Interface edits in a nanobody designed against a DUF7344 protein

The target was a DUF7344 domain-containing protein from Halobacteria: MVGTHELETVLDVCNHKHRRIVLATLADQEQPISINDLTNAIIKYNHHTPPTEAADETVTEVQISLHHLHLPKLAEAGFIRYDLERQVVESTPQLDREESDLSTILAMDSDLPTS

The starting nanobody, numbered sequentially and not by an antibody scheme, was: EVQLVESGGGVVQPGRSLRLSCAASGFTFGDEWMHWVRQAPGKGLEWIGNISALGVADYNPSLKSLVTISRDDSTNTLYLQMNSLRAEDTAIYYCARRNRGLLSGSGSYFDYWGKGTLVTVSS

Co-folded model of the target and the binder:
């Protein structure tokens, strides 16, 4: 098991609901997920709204925060890779290595996607 | 039906190189991470490495200097390049697909395997 310095990294990436939704969406699949699908997941699981009914301003705000805050933070911490040309996100092996801490933290949030 | 077919195995002299292939069908190959695993006679399974859907390879640290994994999504083919082969590299080599289950109670497991291709390193 990785030591306590890795725990602070996991806690930091998990301290925002949008990032927890991204991590939960990736946790039970290896297939890349489009940024549009991640946006829809956040609207569904954080805003509790069908994505087809979301206000344009909300969709835009979520997309801006994904592009400029959340995806870069997850990538810098080593949990994801993203390809801006293809507009997709995939996990890294670090997500598997941090499974114990991630699954514990994510399980505490009842509003996350489950597979 | 998912099918994975390995090829390229055979008898090879120590110190030589060998490239194995894995032909995939029955699923969207470009969306999947692909793995190489081997089993030496009388031993358990040993994970060699994988390659992500975006083409990024990760390796078992004990094998990293000896192997290279690549993929060609236009032909649905996975490759394993092995260099400086030794007798202990004698094994059946499998390509496999993983079902990730980090949040599930069952965990991650390989859900589809090829039949394997035998590599024998001997003089």
């Amino acid at each position: 098991m990785v030591g306590t310095h890795e725990l602070e990294t996991v806690l930091d990436v998990c301290n925002h609901k949008h990032r927890r939704i991204v991590l939960a969406t990736l946790a039970d699949q290896e297939q890349p997920i489009s940024i549009n699908d991640l946006t829809n997941a956040i609207i569904k699981y954080n805003h509790h709204t069908p994505p087809t009914e979301a206000a344009d301003e909300t969709v835009t705000e979520v997309q801006i925060s994904l592009h400029h805050l959340h995806l870069p933070k997850l990538a810098e911490a080593g949990f994801i890779r993203y390809d801006l040309e293809r507009q997709v996100v995939e996990s890294t092996p670090q997500l598997d290595r941090e499974e114990s801490d991630l699954s514990t933290i994510l399980a505490m949030d009842s509003d996350l996607p489950t597979s | 039906e998912v099918q994975l077919v390995e090829s390229g195995g055979g008898v090879v002299q120590p110190g030589r190189s060998l490239r194995l292939s894995c032909a995939a069908s029955g699923f969207t190959f470009g969306d999947e991470w692909m793995h190489w695993v081997r089993q030496a006679p009388g031993k358990g399974l040993e994970w060699i490495g994988n390659i992500s859907a975006l083409g990024v390879a990760d390796y078992n640290p004990s094998l990293k200097s000896l192997v290279t994994i690549s993929r060609d999504d236009s032909t649905n083919t996975l490759y394993l390049q092995m260099n400086s082969l030794r007798a202990e590299d004698t094994a059946i080599y499998y390509c496999a697909r993983r079902n990730r289950g980090l949040l599930s109670g069952s965990g991650s497991y390989f859900d589809y395997w090829g039949k394997g291709t035998l590599v024998t390193v001997s003089s």

All structures and binding outcomes described here were predicted, and none was measured.

The first round introduced Glu32His in CDR1, and the predicted effect was positive. The histidine still lay against target Gln31, without the glutamate's hydrogen bond. Nearby, binder His35 gained a hydrogen bond to target Glu30, while binder Trp33 lost one to that residue's backbone. Removing a negative charge near Glu30 may have helped. This variant became the parent.

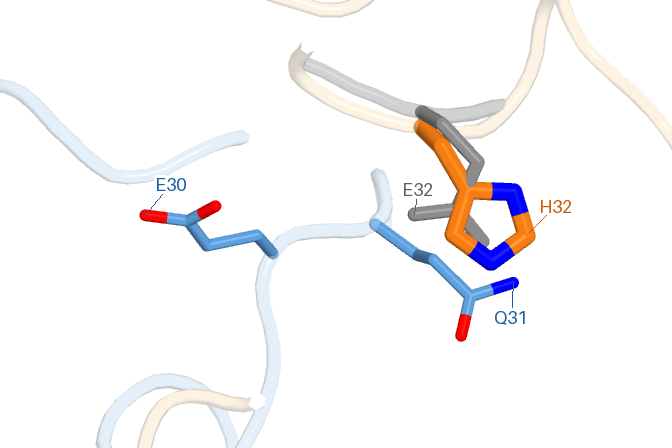
Glu32His beside target Glu30 and Gln31, with the old side chain gray, the new one orange and target residues blue. Each close-up shows one of several predicted models, with close polar atoms joined by dashes; a bond that most other predictions lack is treated as absent in the text.

In round two, Ser52Arg + Leu54Thr + Asp58Gly was predicted to be very harmful. In the parent's CDR2, Ser52 and the Leu54 backbone hydrogen-bonded to target Glu90, and binder Asp58 rested on target Pro93. The variant could not be placed reliably, so the cause remained unclear.

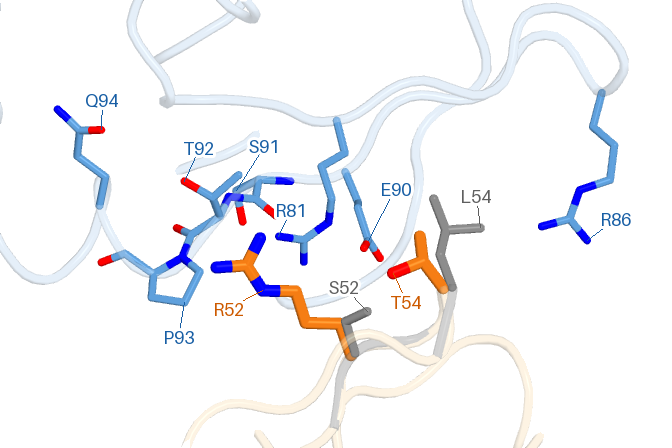
Leu54Thr and Ser52Arg, overlaid on the parent's pose, near target Arg86, Glu90 and Pro93.

Val56Gln + Ala57Thr + Ser108Tyr, in round three, was expected to enhance affinity. Binder Gln56 kept the valine's contact with target Arg81 and, having an amide, added hydrogen bonds to target Glu90 and the Ser91 backbone. Binder Tyr108 hydrogen-bonded to target Asp96, while Thr57 only grazed target Pro93. These gains apparently outweighed salt bridges lost in CDR3, and all three edits were carried forward.

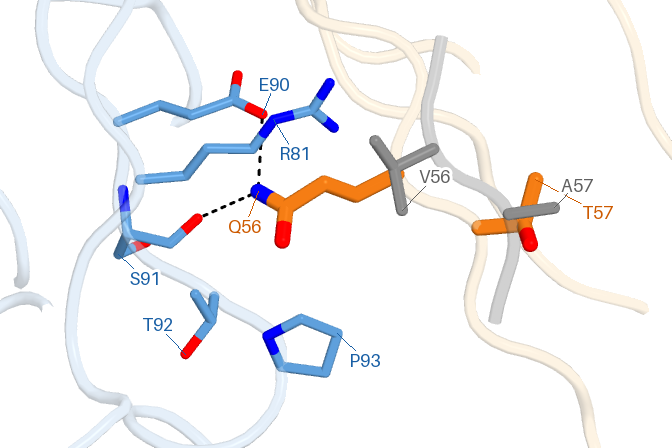
Val56Gln and Ala57Thr with target Arg81, Glu90, Ser91 and Pro93.

Round four tried His35Arg + Gln56Leu + Tyr108Asn, with a strongly negative predicted effect. The replaced side chains had hydrogen-bonded to target Glu30, Glu90 and Asp96, respectively. A leucine side chain cannot make such bonds, but without a dependable pose no single edit could be blamed.

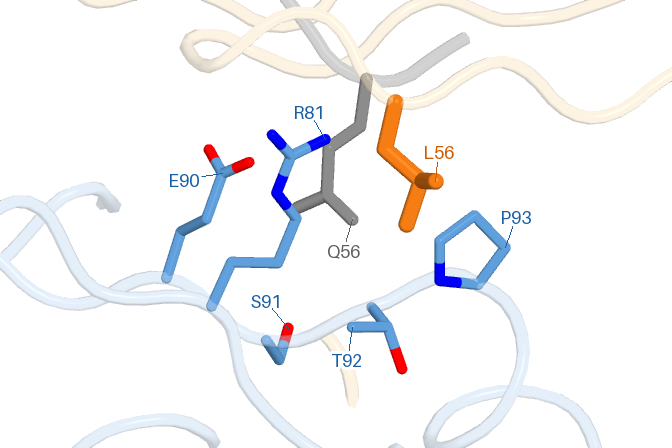
Gln56Leu near target Arg81, Glu90 and Ser91.

With Leu54Phe alone, in round five, the nanobody was less likely to bind, by the model. The leucine had lain against target Arg81, Asp83, Arg86, Val88 and Glu90. The ring left Arg86 and reached target Pro32, Tyr82 and Val89, while binder Asp31 lost its salt bridge to Arg86. The extra bulk may have displaced useful neighbouring contacts, and leucine was retained.

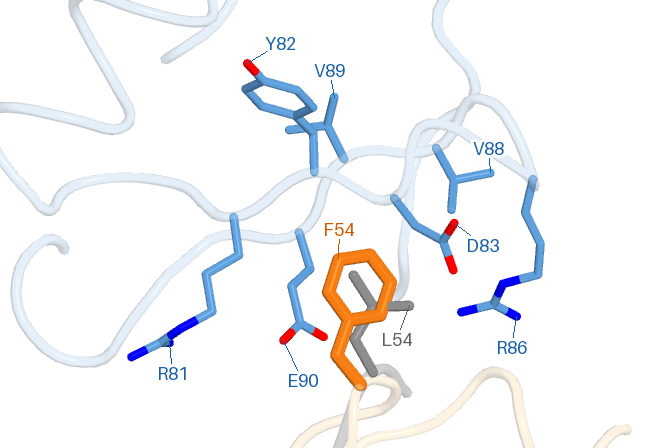
Leu54Phe among target Arg81, Tyr82, Asp83, Val88 and Glu90.

Round six brought Asn50Val + Ser52Thr, which was predicted to be helpful. Binder Thr52 preserved the serine's hydrogen bond to target Glu90 and, with its added methyl group, also pressed against Glu90 and Pro93. Binder Val50 only brushed that proline, but binder Trp33 and Gln56 now settled onto it. Better coverage of this nonpolar ring plausibly offset hydrogen bonds lost by binder Arg100. Both edits entered the parent.

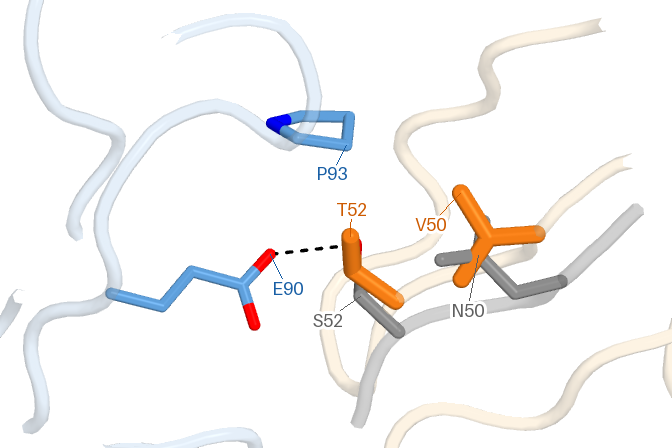
Ser52Thr and Asn50Val beside target Glu90 and Pro93.

Gly30Ser, in round seven, was predicted to be harmless but of no benefit. Both residues scarcely reached target Arg86, suggesting a peripheral position, and the parent kept its glycine.

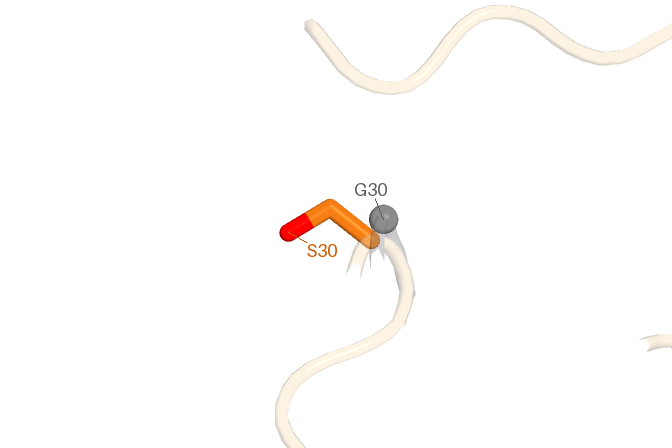
Gly30Ser, with no target residue close enough to draw.

In round eight, Asp58Leu + Leu103Asp was expected to reduce affinity sharply. Binder Asp58 had formed a salt bridge with target Arg97, and binder Leu103 had nestled against target Ala24, Ala27 and Leu106. No trustworthy pose emerged, but both edits looked mismatched: one removed a paired charge, and the other brought charge to a nonpolar patch.

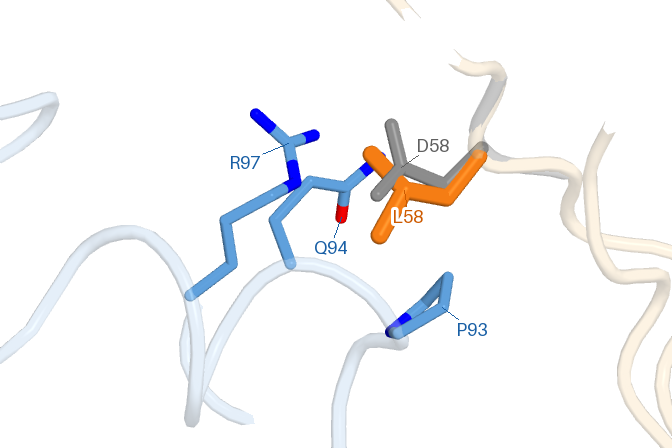
Asp58Leu, overlaid on the parent's pose, with target Pro93, Gln94 and Arg97.

Trp33Lys + Gln56His, in round nine, left the design far less likely to bind, by the model. Binder Trp33 had spanned target Glu30, Glu90, Ser91 and Pro93, and both replaced residues had hydrogen-bonded to Glu90. The variant's placement was uncertain. Lysine lacks the broad indole surface, and histidine may not reproduce the glutamine's reach.

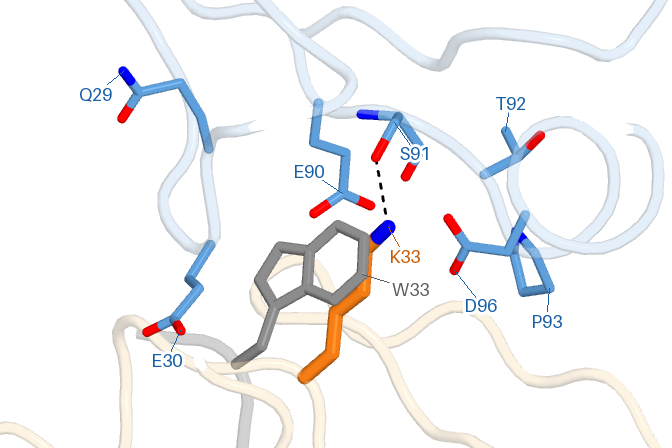
Trp33Lys near target Glu30, Glu90, Ser91 and Pro93.

Round ten combined His35Lys + Thr52Arg + Arg100Tyr and was predicted to be highly harmful. The parent's residues had bonded to target Glu30, Glu90 and Asp96, respectively, and the variant found no convincing pose. Crowding at binder position 52 or loss of the charge facing Asp96 could have contributed.

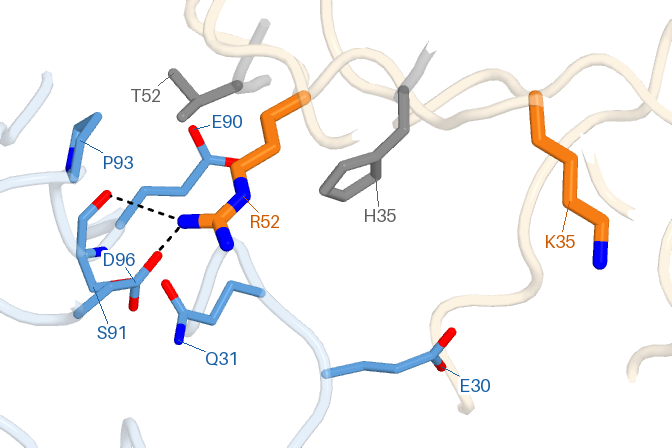
Thr52Arg and His35Lys with target Glu30, Glu90 and Pro93.

For Arg98His, the sole edit of round eleven, the predicted effect was strongly negative. This CDR3 arginine had formed a salt bridge with target Glu30, whereas histidine merely skimmed target Asp96. Binder Trp33 also lost its backbone bond to Glu30, and binder His32 its hold on target Gln31. The long, charged side chain therefore seemed to support the CDR1 contacts too.

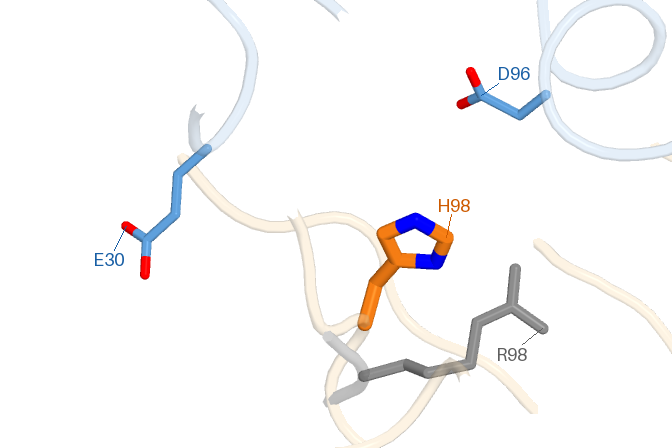
Arg98His with target Glu30 and Asp96.

Round twelve introduced Asp31Asn + Arg100Asn + Gly101Arg, which was expected to enhance affinity. Binder Arg101 took over Arg100's hydrogen bond to target Ser91 and salt bridge to Asp96. It also bonded to the backbones of target Ala27 and Asp28, where glycine had made little contact. Binder Asn100 leaned on Asp28, and binder Asn31 replaced a salt bridge to target Arg86 with a hydrogen bond. The arginine may have been better placed at position 101, although no edit was isolated. All three were carried forward.

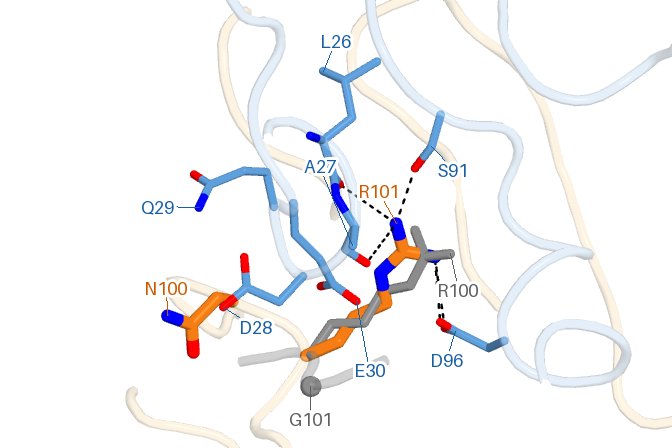
Gly101Arg and Arg100Asn, with the old binder overlaid on the new pose, near target Ala27, Asp28, Ser91 and Asp96.

Leu54Val + Gln56Tyr + Tyr59Arg, in round thirteen, was predicted to be very harmful. The shorter valine lost the leucine's contacts with target Arg81, Tyr82 and Asp83. Binder Tyr56 hydrogen-bonded to target Gln94 instead of Glu90 and Ser91, and binder Arg59 made no lasting contact. Together these changes probably loosened CDR2 from the target's strands.

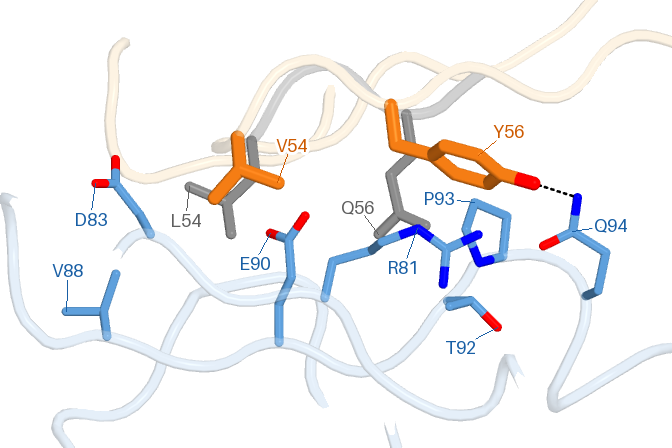
Leu54Val and Gln56Tyr with target Arg81, Asp83, Glu90 and Gln94.

Round fourteen tested Arg98Ser, which was expected to reduce affinity greatly. Serine held no steady contact, so the salt bridge to target Glu30 vanished, as did the hydrogen bonds from binder Trp33 and His35 to that glutamate. As with histidine, a shorter side chain without a firm positive charge apparently could not hold this network together.

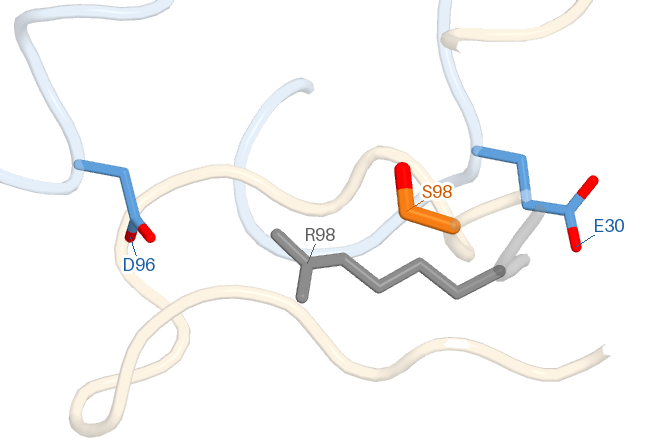
Arg98Ser with target Glu30 and Asp96.

In round fifteen, Tyr59Gly + Asn100Arg + Arg101Lys had an essentially neutral predicted effect. Binder Lys101 barely reached target Asp28, but the restored Arg100 assumed the bonds to target Ser91 and Asp96, suggesting that arginine could serve from either position. Binder Tyr59 had had little contact to lose. The parent was kept.

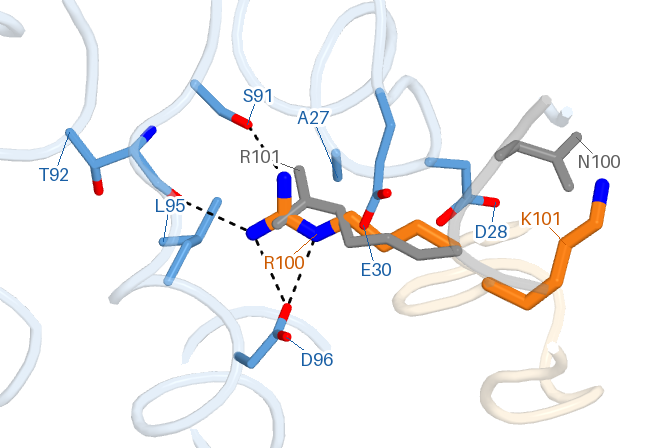
Asn100Arg and Arg101Lys near target Asp28, Ser91 and Asp96.

After Leu54Thr + Asn100Ser, in round sixteen, the nanobody was much less likely to bind, by the model. Binder Thr54 added hydrogen bonds to target Arg81 and Glu90 but no longer packed against Arg81 or Tyr82. Binder Ser100 exchanged packing on target Asp28 for a bond to its backbone. The polar gains seemingly did not repay the lost packing.

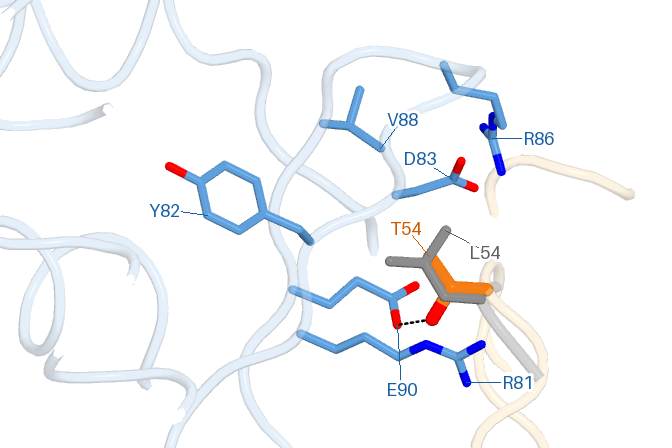
Leu54Thr among target Arg81, Tyr82, Asp83 and Glu90.

Round seventeen tried Leu54Gln + Asn100Arg + Arg101Lys, and the predicted effect was severely negative. No reliable pose was obtained. Because the same CDR3 pair had been tolerated in round fifteen, suspicion fell on the polar glutamine, which replaced leucine against target Arg81, Tyr82 and Asp83.

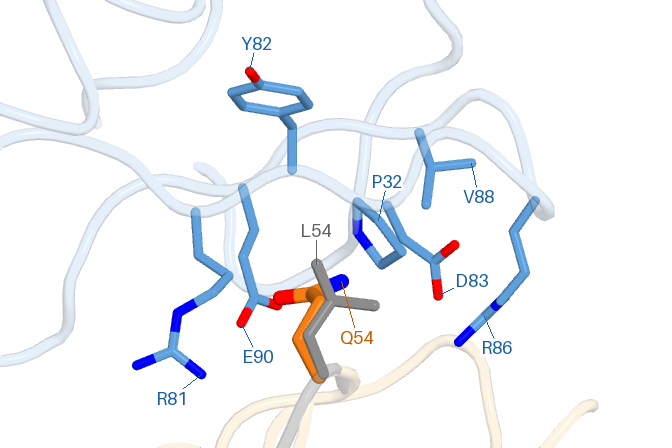
Leu54Gln, overlaid on the parent's pose, near target Arg81, Tyr82, Asp83 and Glu90.

His32Tyr + Asp58Glu + Asn100Arg, in round eighteen, was predicted to be highly harmful. Binder Tyr32 hydrogen-bonded to target Gln31, and binder Glu58 kept the salt bridge to target Arg97 but left Gln94. Binder Arg100 engaged target Ser91 and Asp96, possibly competing with its neighbour Arg101. Meanwhile, binder Trp33 lost hydrogen bonds to target Glu30 and Glu90, and binder Asn31 its bond to target Arg86.

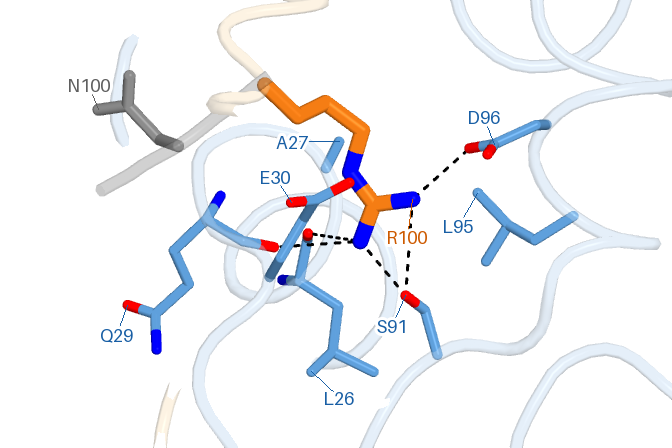
Asn100Arg with target Leu26, Gln29, Ser91 and Asp96.

The best design was that of round twelve, far more likely to bind than the start, by the model. It carried Asp31Asn + Glu32His + Asn50Val + Ser52Thr + Val56Gln + Ala57Thr + Arg100Asn + Gly101Arg + Ser108Tyr: EVQLVESGGGVVQPGRSLRLSCAASGFTFGNHWMHWVRQAPGKGLEWIGVITALGQTDYNPSLKSLVTISRDDSTNTLYLQMNSLRAEDTAIYYCARRNNRLLSGSGYYFDYWGKGTLVTVSS

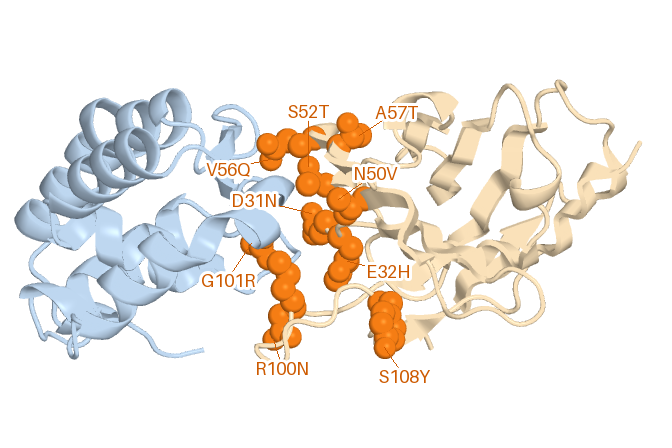
The final complex, with the target pale blue, the binder pale orange and side chains that differ from the start as orange spheres.

Overall, the predictions favored a binder that met the target's acidic residues with well-placed partners. Arg98, whose replacement alone was costly, joined Trp33 and His35 around target Glu30. A single arginine at binder position 101 or 100 served target Ser91 and Asp96. The binder's aromatic Trp33, small hydroxyl-bearing Thr52 and amide-bearing Gln56 bonded to target Glu90 while covering Pro93. Binder position 54 preferred leucine's medium-sized nonpolar side chain, and binder Asp58 paired with target Arg97.

The predictions disfavored shortening Arg98 or enlarging Leu54 to phenylalanine. Less certainly, because the edits came in combinations, they also argued against smaller or polar residues at binder position 54, long basic side chains at 33, 35 or 52, replacement of Gln56 or Asp58, an acid at 103, and arginines at both 100 and 101.